# Replacements in a minibinder against a GIY-YIG domain-containing protein

The target is a GIY-YIG domain-containing protein, or possibly one domain of it.

Target sequence: MFYVYVLKSKKDEKLYIGYTNDLKRRIQEHNSAHTRSIKSRLPFTLVYYEAYHSLQDARIREERLKQFKNSYTELKKRIRHSLNEI

Starting minibinder sequence: QTEEERRRERRRRRIRAAFERAAERIRRRHGGEPPRAISIEVEPWDVKNVALEGEPSYSMWAEIFDAIEAAA

Computed backbone of the complex, before any changes:
Amino acid sequence: MFYVYVLKSKKDEKLYIGYTNDLKRRIQEHNSAHTRSIKSRLPFTLVYYEAYHSLQDARIREERLKQFKNSYTELKKRIRHSLNEI
Amino acid sequence: QTEEERRRERRRRRIRAAFERAAERIRRRHGGEPPRAISIEVEPWDVKNVALEGEPSYSMWAEIFDAIEAAA
Repeated sequence: MFYVYVLKSKKDEKLYIGYTNDLKRRIQEHNSAHTRSIKSRLPFTLVYYEAYHSLQDARIREERLKQFKNSYTELKKRIRHSLNEI
Repeated sequence: QTEEERRRERRRRRIRAAFERAAERIRRRHGGEPPRAISIEVEPWDVKNVALEGEPSYSMWAEIFDAIEAAA
């Protein structure tokens, strides 16, 4: 399984979007500061994930969420209660 | 209703039941608050979407995730 996931930073309230084939390890790495580019934004809470059988489908989905405002906005609207947004 | 739609419904119910059982175990065991599951979707192309509310610890989240994936 391949996962597209969304974290919310408690420090800046902004989202982090990624993909992985091992979601538990990746979340642990993010919150233990193993990823230096996000260390200043800790801690993160997982608010949403999608599971795909295909790596390519997961990569395309993650890329679209990061690069296309409409995809990002539609996702935020669907999970607004998870994001504490009205 | 098609058989595919009924299969997706059964899978969705199974996943939600697994989530609720794990959440109840966490409540009994501890002083933290488990996440509330608000959205579980199974698409025609066999993709599962899961949205959670709350701020679980990593161990709490990981227990929930394992229960969901085992049921999926």

All structures and outcomes here are computed rather than measured, with every verdict on binding drawn from a predicted score for the interface.

## Trial 1: I68Y

What happens when tyrosine replaces I68 in the binder's second helix?

Predicted affinity falls steeply. I68 only grazes target Y49, and with tyrosine the binder cannot be placed reliably. The larger ring may not fit, though so slight a contact explains little. The starting design remains the baseline, the best design so far, on which each trial builds.

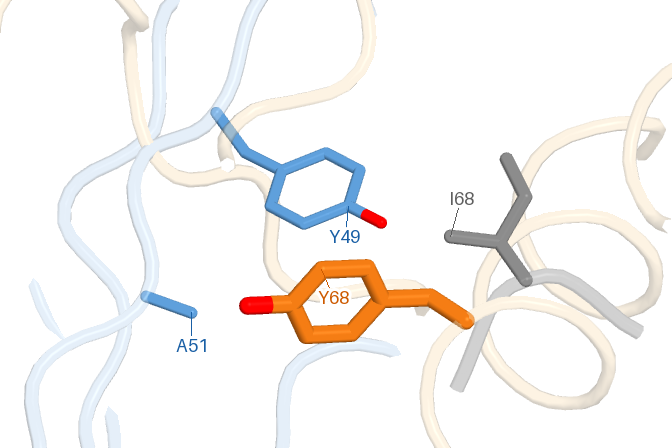
I68Y laid onto the earlier pose, with the old side chain gray, the new one orange and target Y49 and A51 blue. Here and below, any dashes link polar atoms that lie close in one sampled model; the discussion ignores those that don't recur across predictions.

## Trial 2: A51T

How does threonine fare in place of A51, on the binder's second strand?

Predicted binding is greatly reduced, and alanine stays. Its methyl group rests against target Y48 and I79, whereas the variant has no dependable pose. Threonine adds a branch and a hydroxyl, which probably suit this snug, largely nonpolar spot poorly.

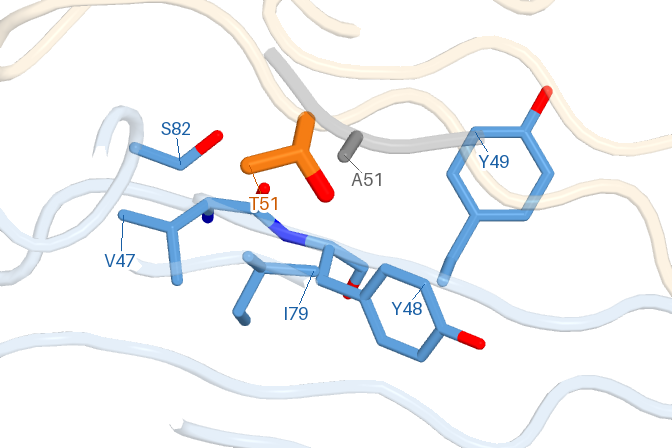
A51T overlaid on the earlier pose, beside target V47, Y48, Y49, I79 and S82.

## Trial 3: K48I

Does it matter if K48, on the same binder strand, becomes isoleucine?

Predicted binding is essentially unchanged, so the baseline keeps lysine. Both residues hydrogen bond to target A51 backbone to backbone, which requires no charge. Hydrogen bonds from binder D46 to target H53 and from binder E69 to target Y49 disappear at no evident cost.

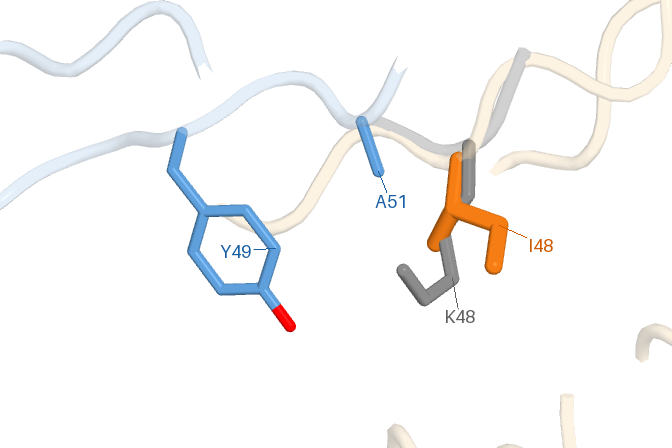
K48I beside target Y49 and A51.

## Trial 4: L52K

What does lysine do in place of L52, further along the binder's second strand?

The variant is far inferior by the score and is dropped. The backbone of L52 hydrogen bonds with the backbone of target V47 and with target S82; with lysine, no reliable complex emerges. Lysine has the same backbone groups, so these bonds alone do not explain the loss. Leucine's nonpolar side chain may help seat the strand.

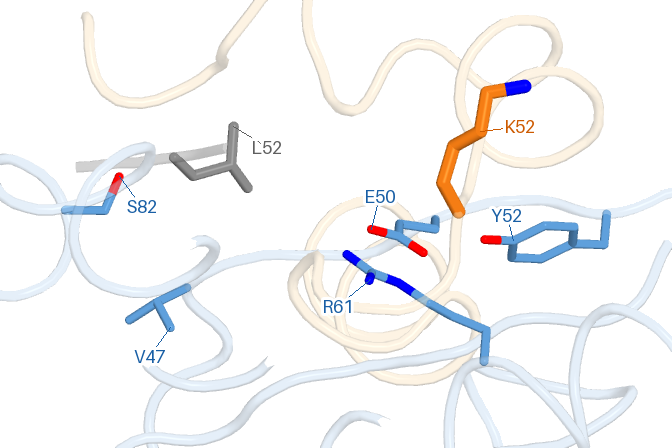
L52K laid onto the earlier pose, with target V47, E50, Y52, R61 and S82.

## Trial 5: W61F

How does phenylalanine compare with W61 in the binder's second helix?

Predicted binding is improved, and W61F enters the baseline. Phenylalanine lies against the same target residues as tryptophan: L23, K24, I27 and L46. Binder E55 also gains contact with target T45. The smaller, wholly nonpolar ring may settle more comfortably into this hydrophobic patch, though its unchanged partners leave the reason uncertain.

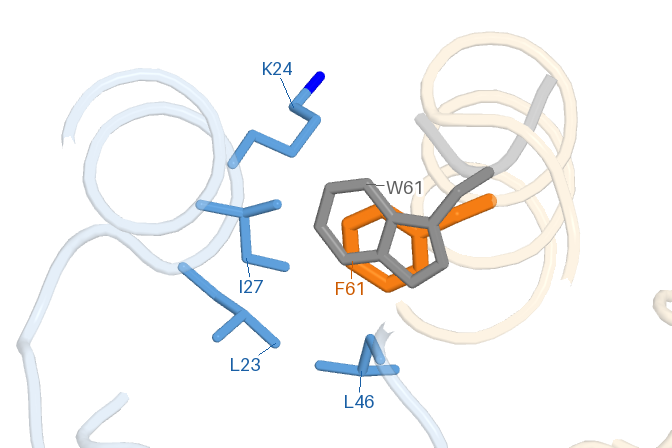
W61F among target L23, K24, I27 and L46.

## Trial 6: K48N

What follows when the binder's strand residue K48 becomes asparagine?

Predicted affinity falls sharply, and lysine is retained. In this baseline K48 touches target A51 and bonds to its backbone, while the variant has no trustworthy placement. Since isoleucine is tolerated, lost charge is an unlikely cause. More plausibly, short, polar asparagine is less suited to a paired strand.

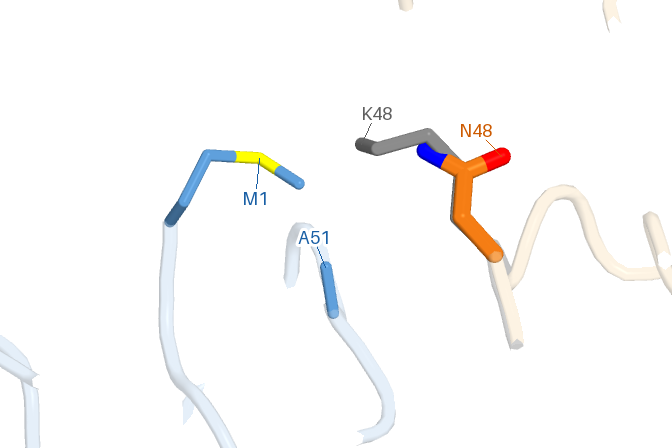
K48N near target M1 and A51.

## Trial 7: E55D

Does shortening the binder's loop residue E55 to aspartate make a difference?

The two designs are about level by the score, and E55 stays. Glutamate leans on target K10 and T45. Aspartate keeps the K10 contact, forms a salt bridge there and hydrogen bonds to T45, while binder K48 loses its packing against target A51. This loop seems to accommodate either acid.

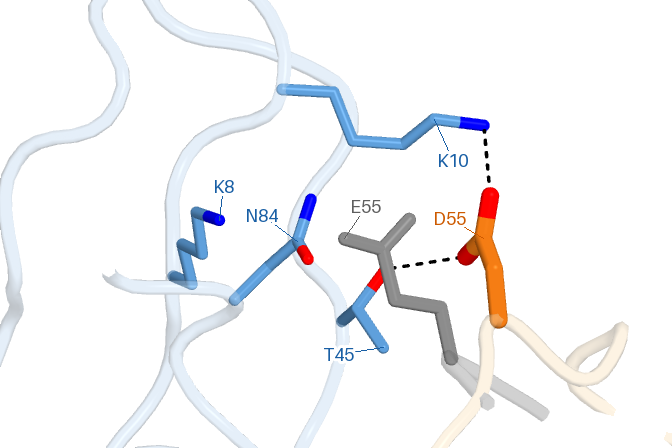
E55D with target K8, K10, T45 and N84.

## Trial 8: I38E

What is the effect of glutamate in place of I38, on the binder's first strand?

Predicted binding is severely reduced, so the baseline stands. I38 rests against target H81, and the variant yields no credible pose. In this sequence, trading a nonpolar, strand-favoring residue for a charged one may be costly, but there are no new contacts to show why.

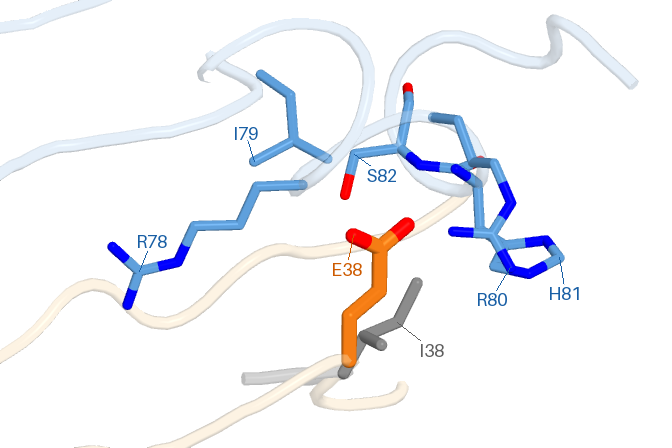
I38E overlaid on the earlier pose, beside target R78, I79, R80, H81 and S82.

## Trial 9: A51V + Y58F

How does the binder respond to valine at strand position 51 together with phenylalanine at helix position 58?

Predicted affinity falls a long way, and neither replacement is kept. In the baseline, binder A51 meets target I79, and binder Y58 lies along target K24, I27 and Q28. The variant cannot be positioned with confidence. Either the extra bulk at 51 or the missing hydroxyl at 58 could be responsible, and this trial cannot separate them.

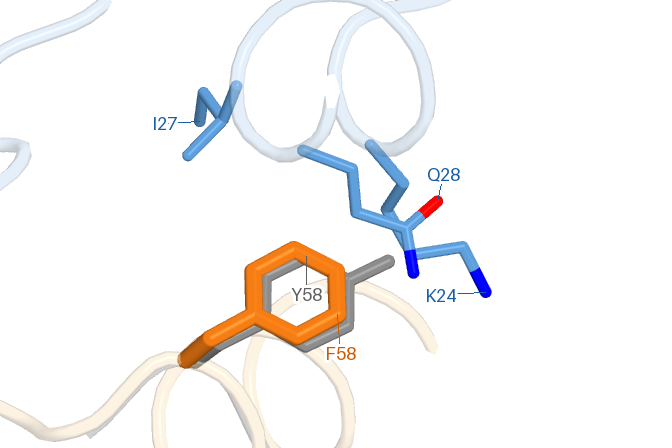
Y58F beside target K24, I27 and Q28.

## Trial 10: K48I

How does isoleucine at strand position 48 behave now that the binder carries F61?

Again predicted binding is about the same, and K48 remains. The backbone bond to target A51 survives, although the packing against it goes, along with the same binder D46 and E69 hydrogen bonds as in trial 3. Strand pairing appears to matter more than these contacts.

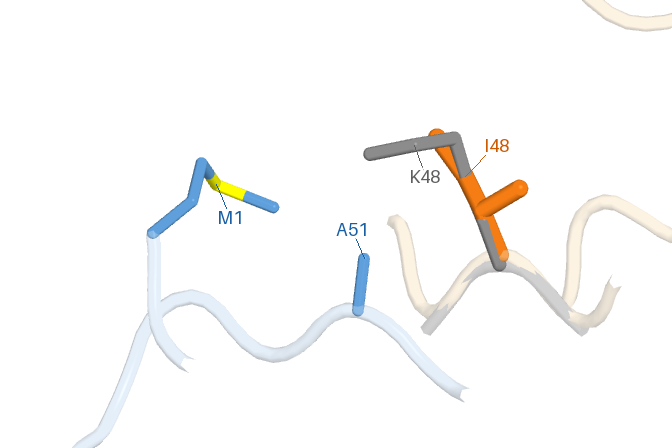
K48I near target M1 and A51.

## Trial 11: F65M

What comes of exchanging F65, in the binder's second helix, for methionine?

By the score the result is much inferior, and F65 stays. Its ring sits among target Y3, L23, K24 and Y49, whereas the methionine variant finds no reliable pose. Methionine is hydrophobic too, but narrow and flexible, which suggests that this site prefers a broad, rigid ring.

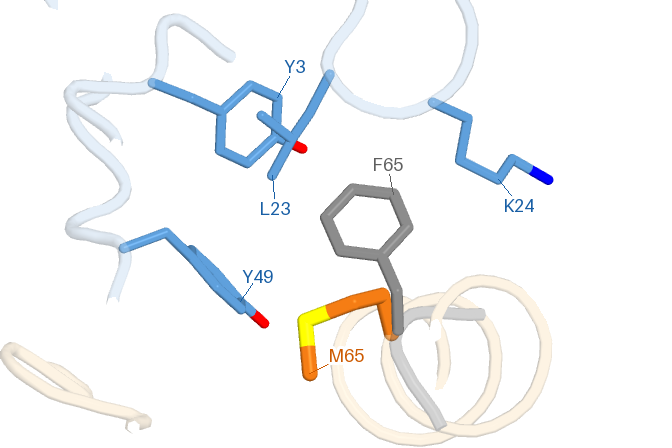
F65M laid onto the earlier pose, among target Y3, L23, K24 and Y49.

## Trial 12: I38E + N49T

What happens when I38E, on the binder's first strand, is combined with N49T on its second?

Predicted affinity rises markedly, and both replacements join the baseline. Where I38 touches only target H81, E38 lies against target I79 and H81 and hydrogen bonds to the backbones of H81 and S82 and to the S82 side chain. Binder T49 keeps asparagine's contacts with target Y48 and E50 but gives up the hydrogen bond to Y48.

The gain comes even though binder D46 lets go of target H53, binder E69 loses its bond to target Y49, and binder E55 nears the like charge of target E13. Because I38E alone fares so poorly in trial 8, glutamate appears to depend on T49, perhaps because threonine steadies the strand. N49T is not tested alone.

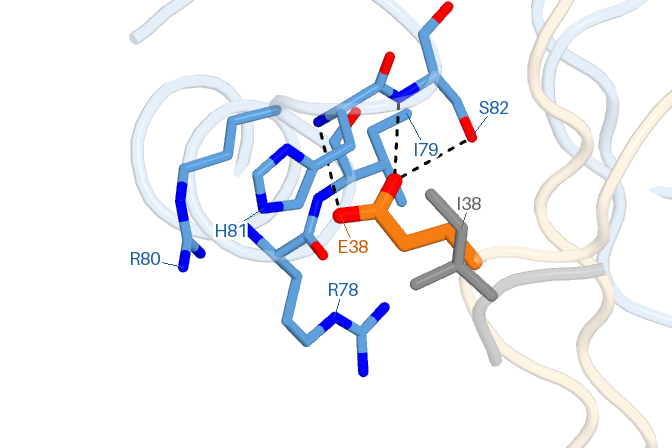
I38E with target R78, I79, R80, H81 and S82.

## Trial 13: T49D + I68M

How do aspartate at strand position 49 and methionine at helix position 68 affect the binder?

Predicted binding is heavily reduced, and the pair is discarded. Binder T49 rests on target Y48 and E50, and binder I68 just brushes target Y49; the variant has no dependable placement. Aspartate is a poor strand former and might be repelled by target E50, but the methionine could also contribute.

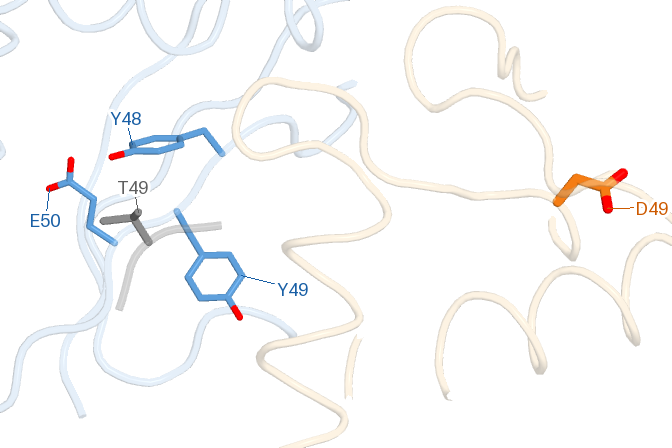
T49D overlaid on the earlier pose, beside target Y48, Y49 and E50.

## Trial 14: W45G

What if the binder's loop residue W45 becomes glycine?

The variant is superior by the score and becomes the baseline. Tryptophan and glycine alike make only glancing contact with target H53, so direct contacts do not explain the gain. Elsewhere, binder E38 adds a hydrogen bond to the side chain of target H81. Glycine may let the loop between the strands turn with less strain.

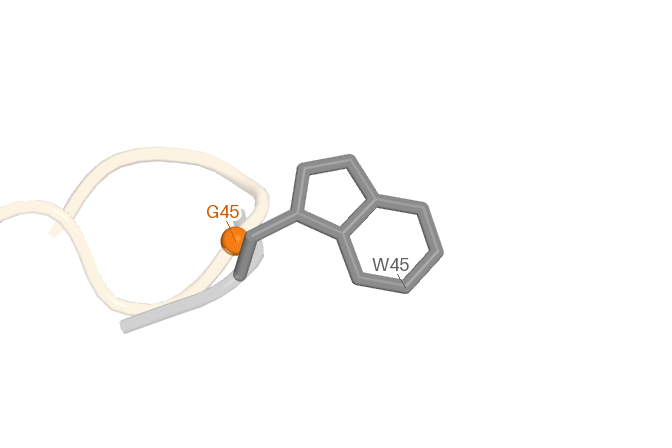
W45G, with no target residue near enough to be drawn.

## Trial 15: E38P

How does proline serve in place of E38 on the binder's first strand?

Predicted affinity falls, and E38 is kept. Proline scarcely reaches target S82 and loses glutamate's packing and hydrogen bonds around target I79, H81 and S82, which probably accounts for the decline. Meanwhile binder E55 switches its salt bridge from target K8 to K10 and moves away from target E13.

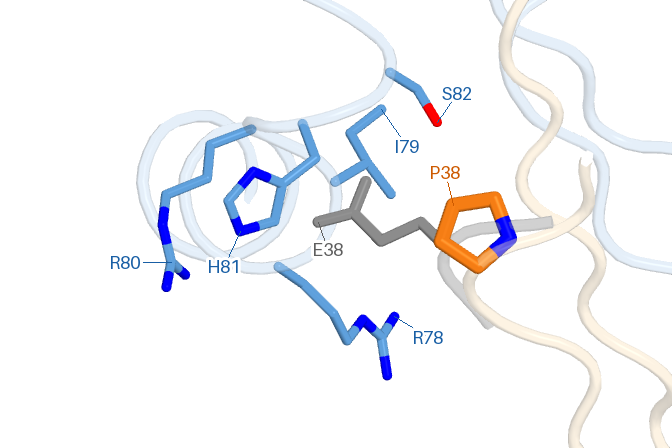
E38P beside target R78, I79, R80, H81 and S82.

## Trial 16: E38F

And what of phenylalanine at the same binder position?

Predicted binding is strongly reduced, leaving the baseline as it is. The ring still contacts target I79 and H81 but cannot make glutamate's hydrogen bonds, so packing alone seems insufficient here. New contacts elsewhere, binder K48 against target Y49 and a salt bridge from binder E55 to target K10, do not make up the difference.

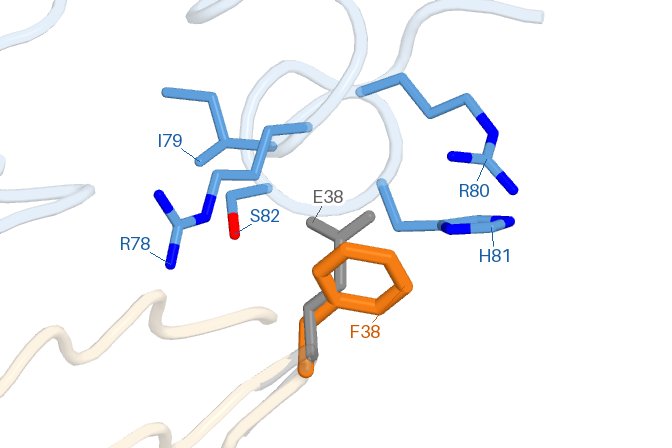
E38F with target R78, I79, R80, H81 and S82.

## Trial 17: F61L + D66L

What results from placing leucine at both 61 and 66 in the binder's second helix?

This design is far inferior by the score, and neither leucine is adopted. Binder F61 nestles against target L23, I27, L46 and Y49, while binder D66 touches target K24 and forms a salt bridge with it. The variant gives no reliable complex. Losing the ring, the charge or both could explain this.

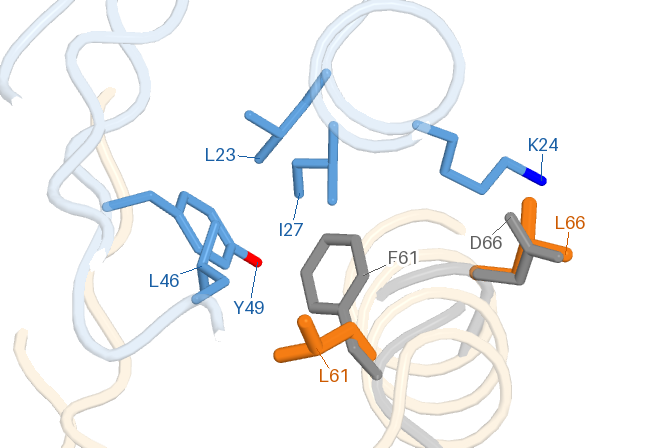
F61L + D66L laid onto the earlier pose, with target L23, K24, I27, L46 and Y49.

## Trial 18: E38S + A51V

Where do serine at 38 and valine at 51, one on each strand, leave the binder?

Predicted binding is reduced, and the baseline holds. Serine makes no lasting target contact, probably being too short to reach glutamate's partners. Valine keeps alanine's contact with target I79 and adds target Y48. Binder E53 loses target H81, while binder E55 gains a salt bridge to target K10. Valine can therefore fit in a modelled complex, but its share of the loss cannot be separated from that of serine.

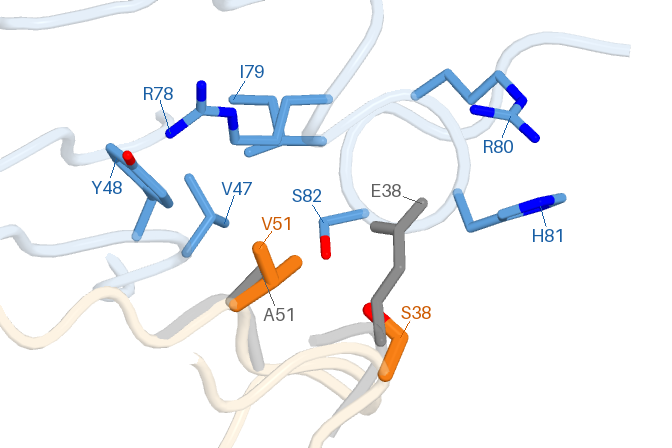
E38S + A51V with target V47, Y48, R78, I79, R80, H81 and S82.

## Trial 19: A51L

How does leucine compare with A51 on the binder's second strand?

Predicted affinity falls substantially, so alanine remains. Leucine touches target Y48 as well as I79, but binder E38 loses its contact with target I79 and its hydrogen bonds to target H81. The larger side chain seems to gain its own contact by disturbing a more valuable set nearby.

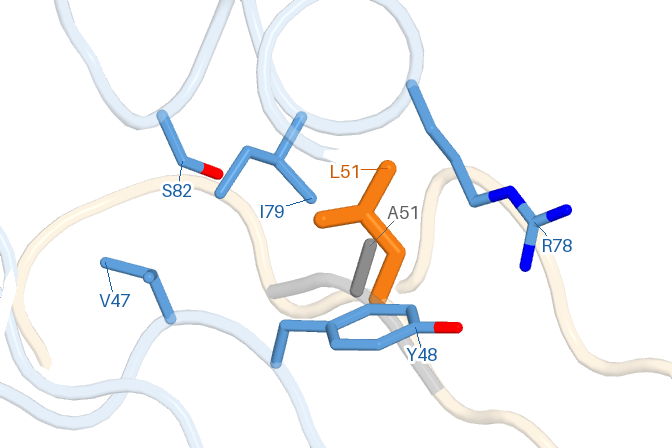
A51L among target V47, Y48, R78, I79 and S82.

## W61F + I38E + N49T + W45G

The best design overall is the baseline from trial 14, which carries these four replacements. Its predicted binding is greatly improved over the start, and its interface is modelled with confidence.

Final sequence: QTEEERRRERRRRRIRAAFERAAERIRRRHGGEPPRAESIEVEPGDVKTVALEGEPSYSMFAEIFDAIEAAA

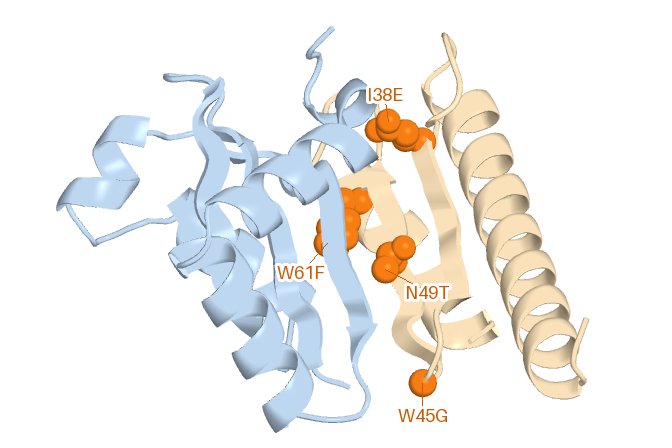
The whole final complex, with the target pale blue, the binder pale orange and side chains that differ from the start as orange spheres.

The predictions favor a binder strand that pairs with the target's own, with the backbones of binder K48, V50 and L52 bonding to target A51, Y49 and V47, respectively. Along this binder strand, position 48 accepts lysine or isoleucine, 49 does best as threonine in the company of E38, 51 as a small alanine and 52 as leucine.

On the binder's second helix, they favor aromatic rings against the patch around target L23, K24 and I27: Y58, F61 in preference to tryptophan, and F65. Binder D66 supplies a salt bridge to target K24, though neither it nor Y58 is tested alone. On the first strand, with T49 present, they favor glutamate at 38 for its reach to target H81 and S82. In the binder's loops, glycine is preferred to tryptophan at 45, and either acid serves at 55.

The same predictions argue against added bulk at binder position 51, asparagine at 48, lysine at 52, methionine at 65, tyrosine at 68, and replacements that give up the hydrogen bonds of E38.